# Shaping a nanobody against a DUF2237 protein

The target is a DUF2237 domain-containing protein from Halothiobacillus, and the sequence used may cover just one domain of it.

Target sequence: MRDVFRTRLARAALGIFGICILMGANRAMSAEPIIQPIDPPDLNSSAAYEQNLYGRPLQACSKDLHAGADRSGYCRLSIADLGVHGVCAQMTEAFLSYTLSQGNDLITPRPDFRFPGLKPGDFWCVCAGRWQQALDAGVAPPVNPEATSYGVLATLFASDLNRHLIRPSQVPPSGEPKQ

Starting nanobody: AVQLQASGGGFVQPGGSLRLSCAASGFTFSLNSMGWFRQAPGKEREFVSAITPSGDTTYYADSVKGRFTISRDNSKNTVYLQMNSLRAEDTATYYCARDGSPGDGVQAAPTGYDVWGQGTQVTVSS

This is the structural model for those sequences.
Amino acid sequence: MRDVFRTRLARAALGIFGICILMGANRAMSAEPIIQPIDPPDLNSSAAYEQNLYGRPLQACSKDLHAGADRSGYCRLSIADLGVHGVCAQMTEAFLSYTLSQGNDLITPRPDFRFPGLKPGDFWCVCAGRWQQALDAGVAPPVNPEATSYGVLATLFASDLNRHLIRPSQVPPSGEPKQ
Amino acid sequence: AVQLQASGGGFVQPGGSLRLSCAASGFTFSLNSMGWFRQAPGKEREFVSAITPSGDTTYYADSVKGRFTISRDNSKNTVYLQMNSLRAEDTATYYCARDGSPGDGVQAAPTGYDVWGQGTQVTVSS
């Protein structure tokens, strides 16, 4: 239930502070940082378009595959991206098969678009609705929170994303282009 | 050759209805999102509606929501635009287009579309 997060003032801050304190009580061994949605995203603000789920600069999702609605390698939202392709997810066999069965074909090569088809392990910018659909079916792919747009929190719950964060050893290096 | 042929335009009174069709050939139609755009003389081409490859998700410009319905029949390689409650400001040449993105790629900007039909004229006048 997200109604406790809709308050822009003190109530949301108090609840989020409690959760953050508990999550940070121990030394972080292999623990993933948690997503802390203090307020609902303002889709009129630059934060929805320029920040990741941690409020930091959005990292590249996959430059090699030219991920993103603008094919920039970033899951950057824009008003032109009707599908809201803000979720940087690591492809799994289960997700690729499931989303294909639902009409989202990410495996068929499209040479006319220079798209070789995705394989398990590839990173791609998935639309928020497709990620939610996969979650409801029990096959949500792991999410790279540093490469996932803050703006997806307008439609996705932070608690769901926090349960599906990619393990750190599987995250590509910071998205720097090879020299 | 990859082709899109839009048809079904014509002259109609305000409040009337038209159904546009766009027949696709030369590519695997069911793998692509499709869009409808329109352009009045002296204006830029503007987004009207779009539909995902399976037809399970549809999008509309605010100016046409509730009046226009996009659909597709993948067995006939055809995308449709049902236009109801037509107004004078709907007068334009209507174009169908193929989204150039894989999967559920759906763009509101014309630059996101790599194949365009010839267009069909819709004129709404009393």

The site consists mostly of target loops, around residues 68–71, 80–85 and 103–115, with W124 from a strand and Q102 and R130 from helices. Numbering runs sequentially along each chain, without an antibody scheme. Nothing here is measured: every structure and outcome is a computed prediction.

Each variant makes replacements in the binder and is compared with the template, the best design so far.

## 1. P102D

Binder P102, in CDR3, rests against target F115 and W124. Per the model, P102D probably lowers affinity, so the starting design remains the template. No reliable pose emerges, but a charged carboxylate plausibly suits these aromatic neighbours less well than a proline ring.

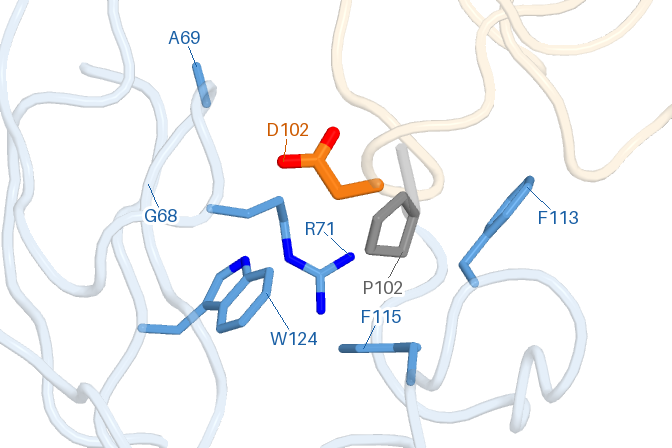
P102D laid onto the template's pose, with the old side chain gray, the new one orange and target residues including F115 and W124 blue. The close-ups each come from a single predicted structure, whose polar contacts are dashed; the text goes by what most predictions agree on, which may be fewer bonds.

## 2. Q107N+G112F

In CDR3, Q107 grazes target A69, A80, D81 and L82, while G112 has no steady partner. Predicted engagement improves with Q107N+G112F, and this variant becomes the template. N107 keeps the same faint contacts, and F112 brushes target A69, D70 and A80. Such light touches explain little, and neither replacement can be credited alone.

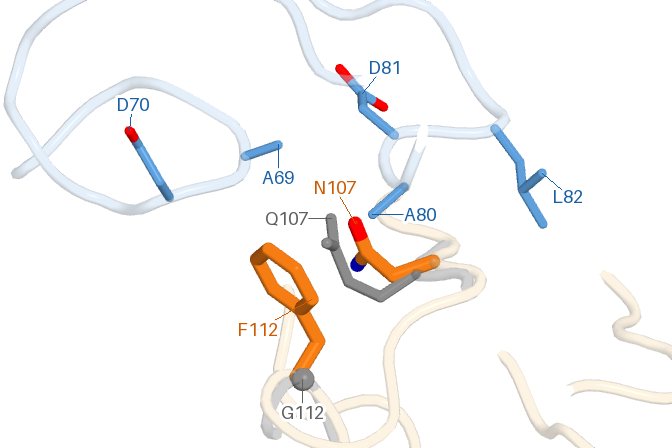
Q107N+G112F beside target A69, D70, A80, D81 and L82.

## 3. D104H

D104 in CDR3 forms a salt bridge with target R130 and meets target N104 through packing and a backbone hydrogen bond. Owing to D104H, the complex is predicted to weaken greatly, and aspartate stays. The pose becomes uncertain. Losing the negative charge opposite the arginine is a likely cause, as is the added bulk.

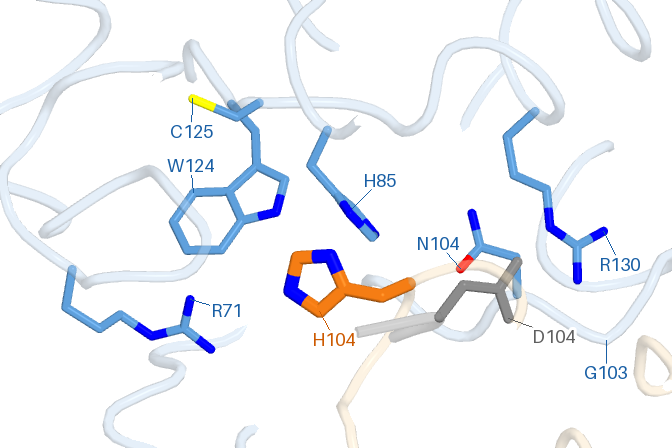
D104H with target H85, N104 and R130.

## 4. L31D

L31 in CDR1 lies against target D105, T108 and R110, and its backbone hydrogen-bonds to R110. The model suggests that L31D lowers affinity, so leucine is kept. D31 hardly reaches target R110, and binder P102 loses target W124. A nearby arginine apparently does not repay the lost packing, and target D105 may repel the new acid.

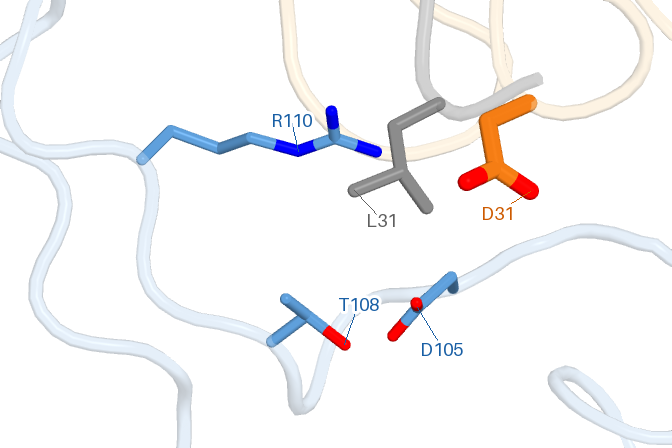
L31D beside target D105, T108 and R110.

## 5. V106L

V106 in CDR3 touches target L82, and their backbones share a hydrogen bond. Computed engagement improves with V106L, which joins the template. L106 extends both packing and backbone bonding to target G83, while binder D104 trades its contacts with target N104 for packing against C127. Leucine branches farther from the backbone than valine, which may let the main chains pair more fully.

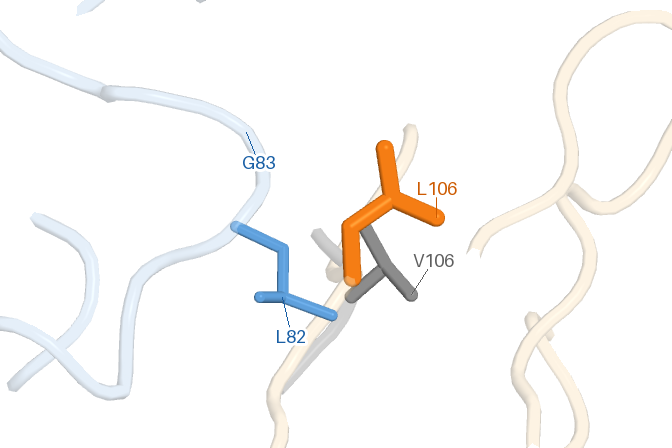
V106L with target L82 and G83.

## 6. P102W

Binder P102 still sits against target F115 and W124. With P102W, the modelled complex weakens sharply, and proline stays. The binder cannot be placed with confidence. Aromatic neighbours might seem to invite tryptophan, but its bulk may not fit, and the loop loses proline's backbone constraint.

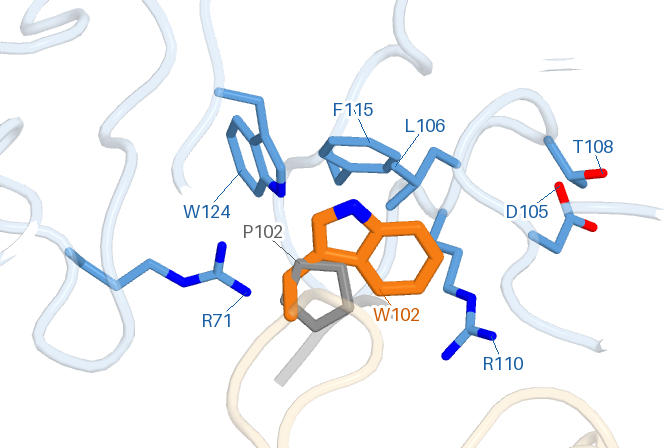
P102W among target R71, R110, F115 and W124.

## 7. S101L

S101 in CDR3 makes only glancing contact with target A69. Per the model, S101L probably boosts affinity by a large margin, and it is carried forward. L101 nestles against target A69, R71 and H85. Binder D104 gains a backbone hydrogen bond to target H85 and binder F112 settles onto target D70, while P102 and D104 lose target W124 and C127, respectively. Leucine seems to fill space that serine leaves empty; even arginine and histidine offer surfaces for nonpolar packing.

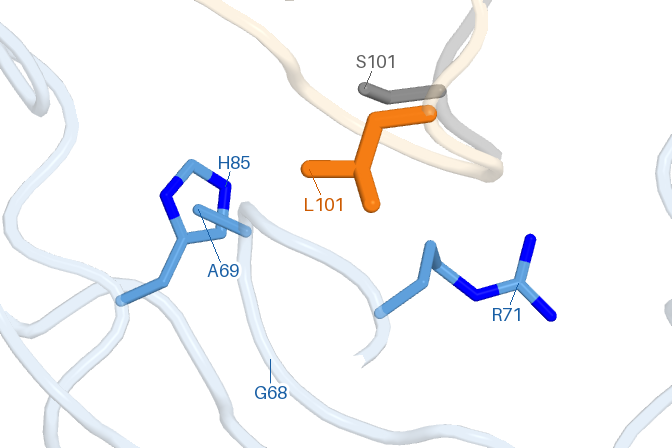
S101L with target G68, A69, R71 and H85.

## 8. L106I

Binder L106 holds target L82 and G83 through packing and backbone hydrogen bonds. Predicted engagement is greatly reduced by L106I, so leucine remains. I106 keeps target L82 but loses G83. New contacts elsewhere, a salt bridge from binder R98 to target D112 and packing of binder D104 against target N104, do not compensate. Isoleucine, like valine, branches at the beta carbon, which supports the idea that shape matters here.

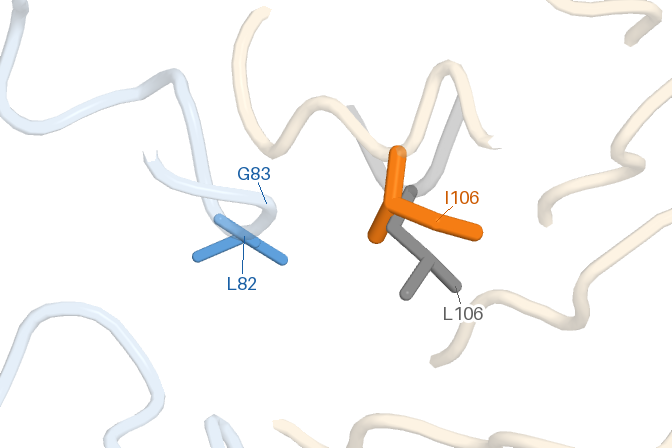
L106I beside target L82 and G83.

## 9. D104E

Binder D104 now pairs its salt bridge to target R130 with a backbone hydrogen bond to target H85. Owing to D104E, the complex is expected to weaken greatly, and the template is unchanged. There is no dependable pose. Glutamate keeps the charge but adds a methylene, so this result and the histidine one suggest that aspartate's short reach matters.

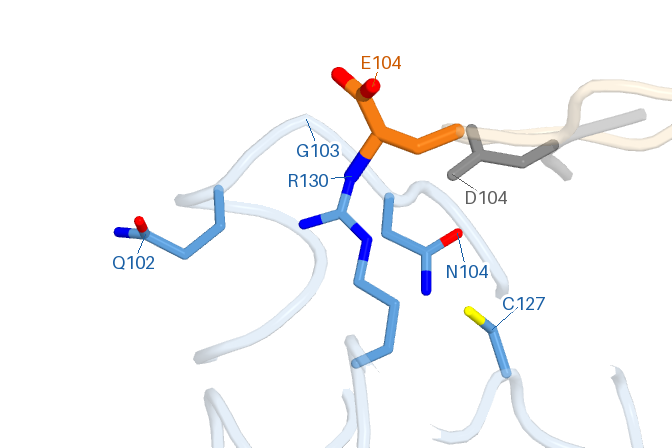
D104E with target N104, C127 and R130.

## 10. L101N

Binder L101 lies against target A69, R71 and H85. The model indicates that L101N lowers affinity steeply, so leucine is retained. N101 hydrogen-bonds to the backbone of target A69 but gives up the packing. The backbone bond to target H85 passes from binder D104 to G105, and contacts with target W124 and C127 return. A polar side chain of similar size apparently cannot substitute for nonpolar surface.

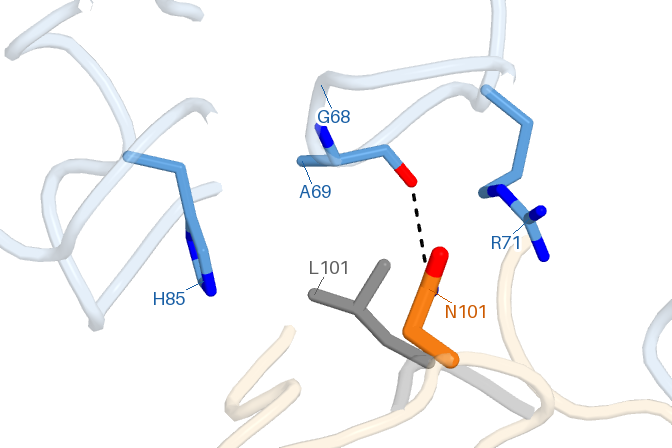
L101N among target G68, A69, R71 and H85.

## 11. D114W

D114 in CDR3 only skims target F113. Modelled engagement is reduced by D114W, which is not kept. W114 does lean on target F113, and binder R98, P102 and D104 gain interactions with target D112, W124 and N104, respectively. These contacts do not explain the loss.

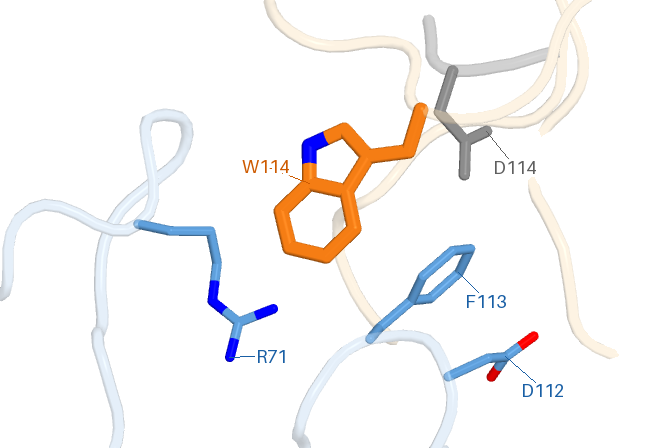
D114W near target R71, D112 and F113.

## 12. F112A

Binder F112 rests on target A69 and D70. With F112A, the predicted complex holds about as well as before, and the template keeps phenylalanine. A112 has no lasting target contact, so the ring's packing seems dispensable. The source of the gain in variant 2 remains open, since alanine is not glycine and the template has changed.

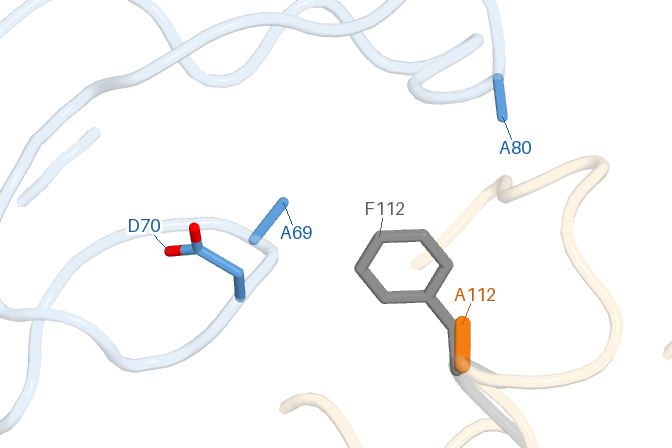
F112A beside target A69, D70 and A80.

## 13. S54M

S54 in CDR2 touches target G103. Per the model, S54M probably leaves affinity about the same, and serine stays. M54 meets the same glycine without finding another partner, suggesting that extra length is accommodated but unused.

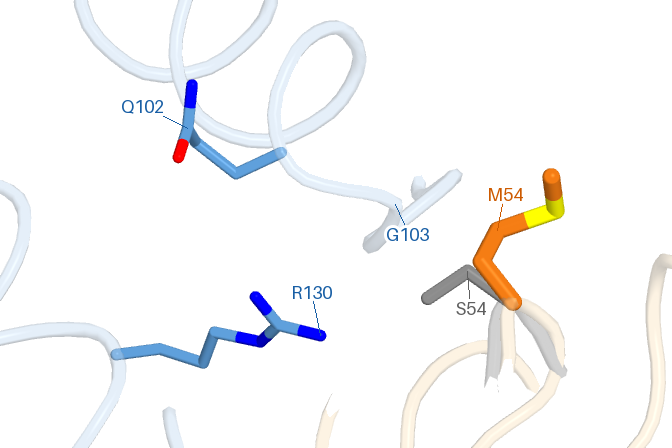
S54M with target Q102, G103 and R130.

## 14. P102Q

In this template, binder P102 sits against target R71 and F115. Computed engagement is much reduced by P102Q, so proline is kept. No trustworthy pose results. A flexible, polar glutamine probably reproduces neither the compact shape nor the rigidity of proline.

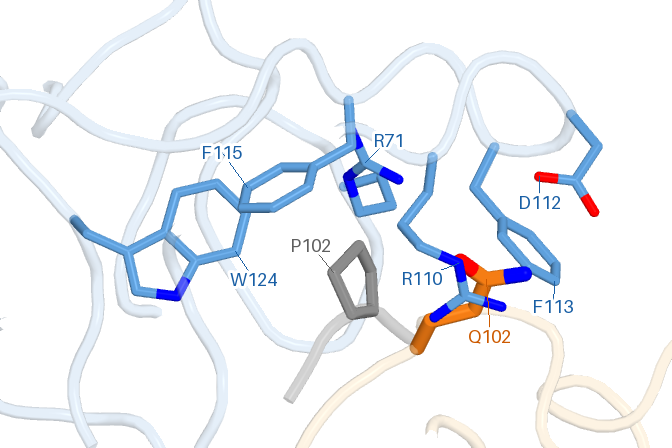
P102Q laid onto the template's pose, near target R71, F113, F115 and W124.

## 15. P102L

The same binder proline, against target R71 and F115, now becomes leucine. Owing to P102L, the complex is predicted to weaken greatly, and the template stands. The pose is again unresolved. Acidic, aromatic, polar and aliphatic replacements all lose, which points to proline's ring geometry more than to hydrophobicity alone.

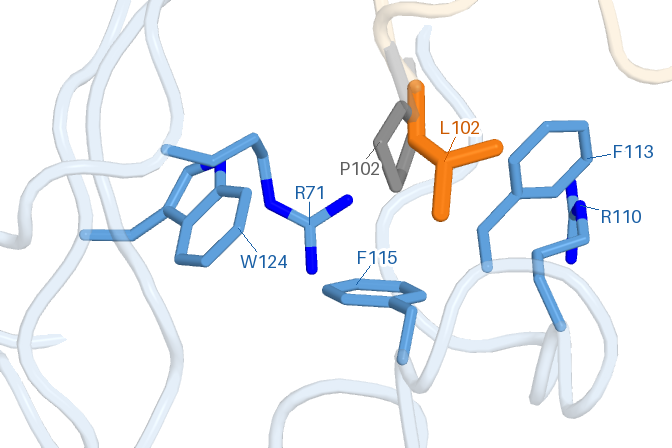
P102L among target R71, F113, F115 and W124.

## 16. L101M

Binder L101 contacts target A69, R71 and H85. The model suggests that L101M lowers affinity, so leucine remains. M101 keeps target A69 and H85 and reaches G68, but loses R71. The penalty is smaller than for asparagine, consistent with a patch that prefers nonpolar side chains and fits branched leucine best.

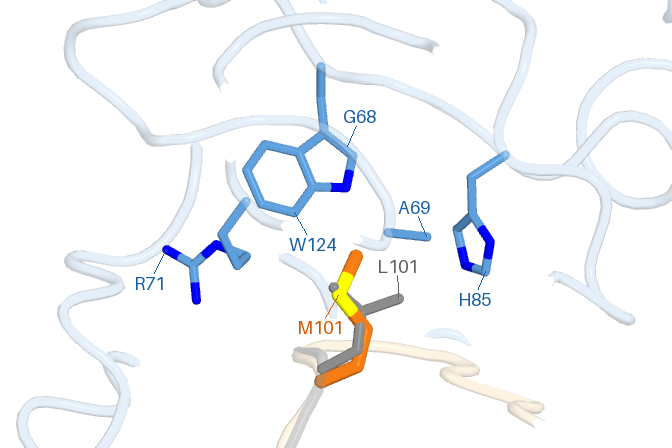
L101M with target G68, A69, R71 and H85.

## 17. Y59Q

Y59 in CDR2 lies against target L82. Predicted engagement falls with Y59Q, and tyrosine is retained. Q59 still touches target L82, and binder D104 gains a backbone hydrogen bond to target N104. The contacts alone do not account for the loss, though an aromatic ring probably covers a leucine better than an amide does.

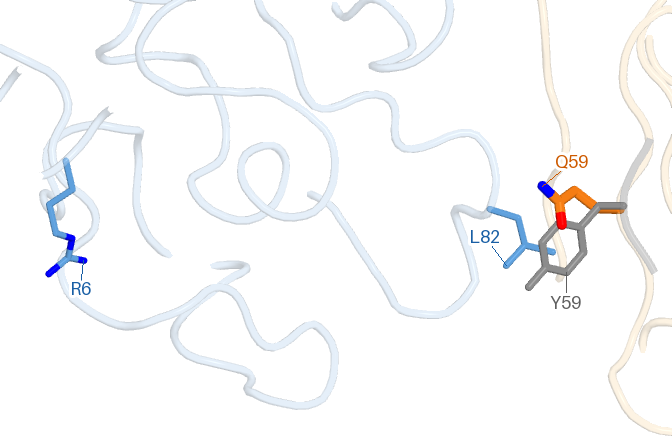
Y59Q beside target R6 and L82.

## 18. S54F+D114N

Binder S54 touches target G103, and binder D114 grazes target F113. With S54F+D114N, the modelled complex is about as stable as before, and the template is unchanged. F54 contacts target Q102 as well as G103, while N114 still only skims F113. Binder P102 gains target F113, binder D104 gains target N104 and C127, and binder F112 loses target A69. Both replacements may be tolerated, or their effects may cancel.

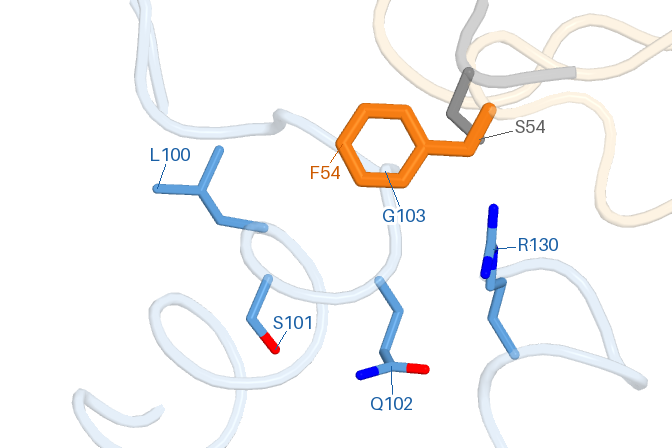
S54F near target Q102, G103 and R130.

## What this target wants

The best design carries S101L+V106L+Q107N+G112F. It is predicted to bind far better than the starting nanobody, and its interface is modelled with confidence.

Final sequence: AVQLQASGGGFVQPGGSLRLSCAASGFTFSLNSMGWFRQAPGKEREFVSAITPSGDTTYYADSVKGRFTISRDNSKNTVYLQMNSLRAEDTATYYCARDGLPGDGLNAAPTFYDVWGQGTQVTVSS

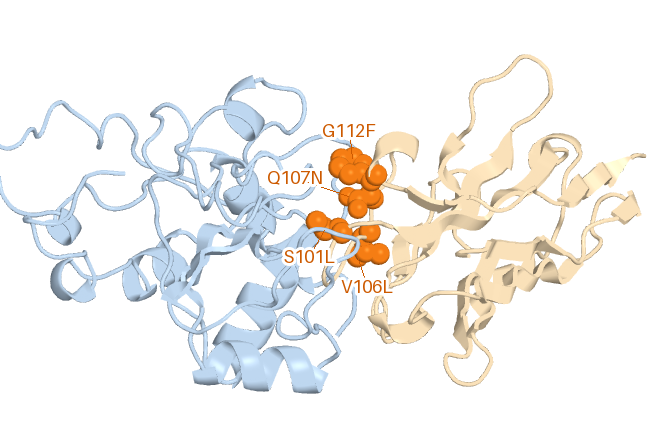
The whole final complex, with the target pale blue, the binder pale orange and side chains that differ from the start as orange spheres.

The predictions favor an interface carried by CDR3. At binder position 101 they favor leucine, covering target A69, R71 and H85, and at 102 proline, against target R71 and F115. Position 104 suits a short acid, aspartate, paired with target R130. Position 106 suits leucine, with its backbone bonded to target L82 and G83.

Around this core, the predictions favor keeping binder L31 against target D105 and R110, and aromatic Y59 against target L82, which binder F47 and A108 also touch. Binder N32 and D56 make polar links to target R110 and R130, respectively, though no variant tests them. Binder positions 54 and 112 appear permissive.

The predictions argue against replacing binder P102 or D104, even conservatively, and against beta branching at 106, polar residues or methionine at 101, aspartate at 31, glutamine at 59 and tryptophan at 114. At the core positions, matching charge or hydrophobicity appears insufficient unless the shape also fits.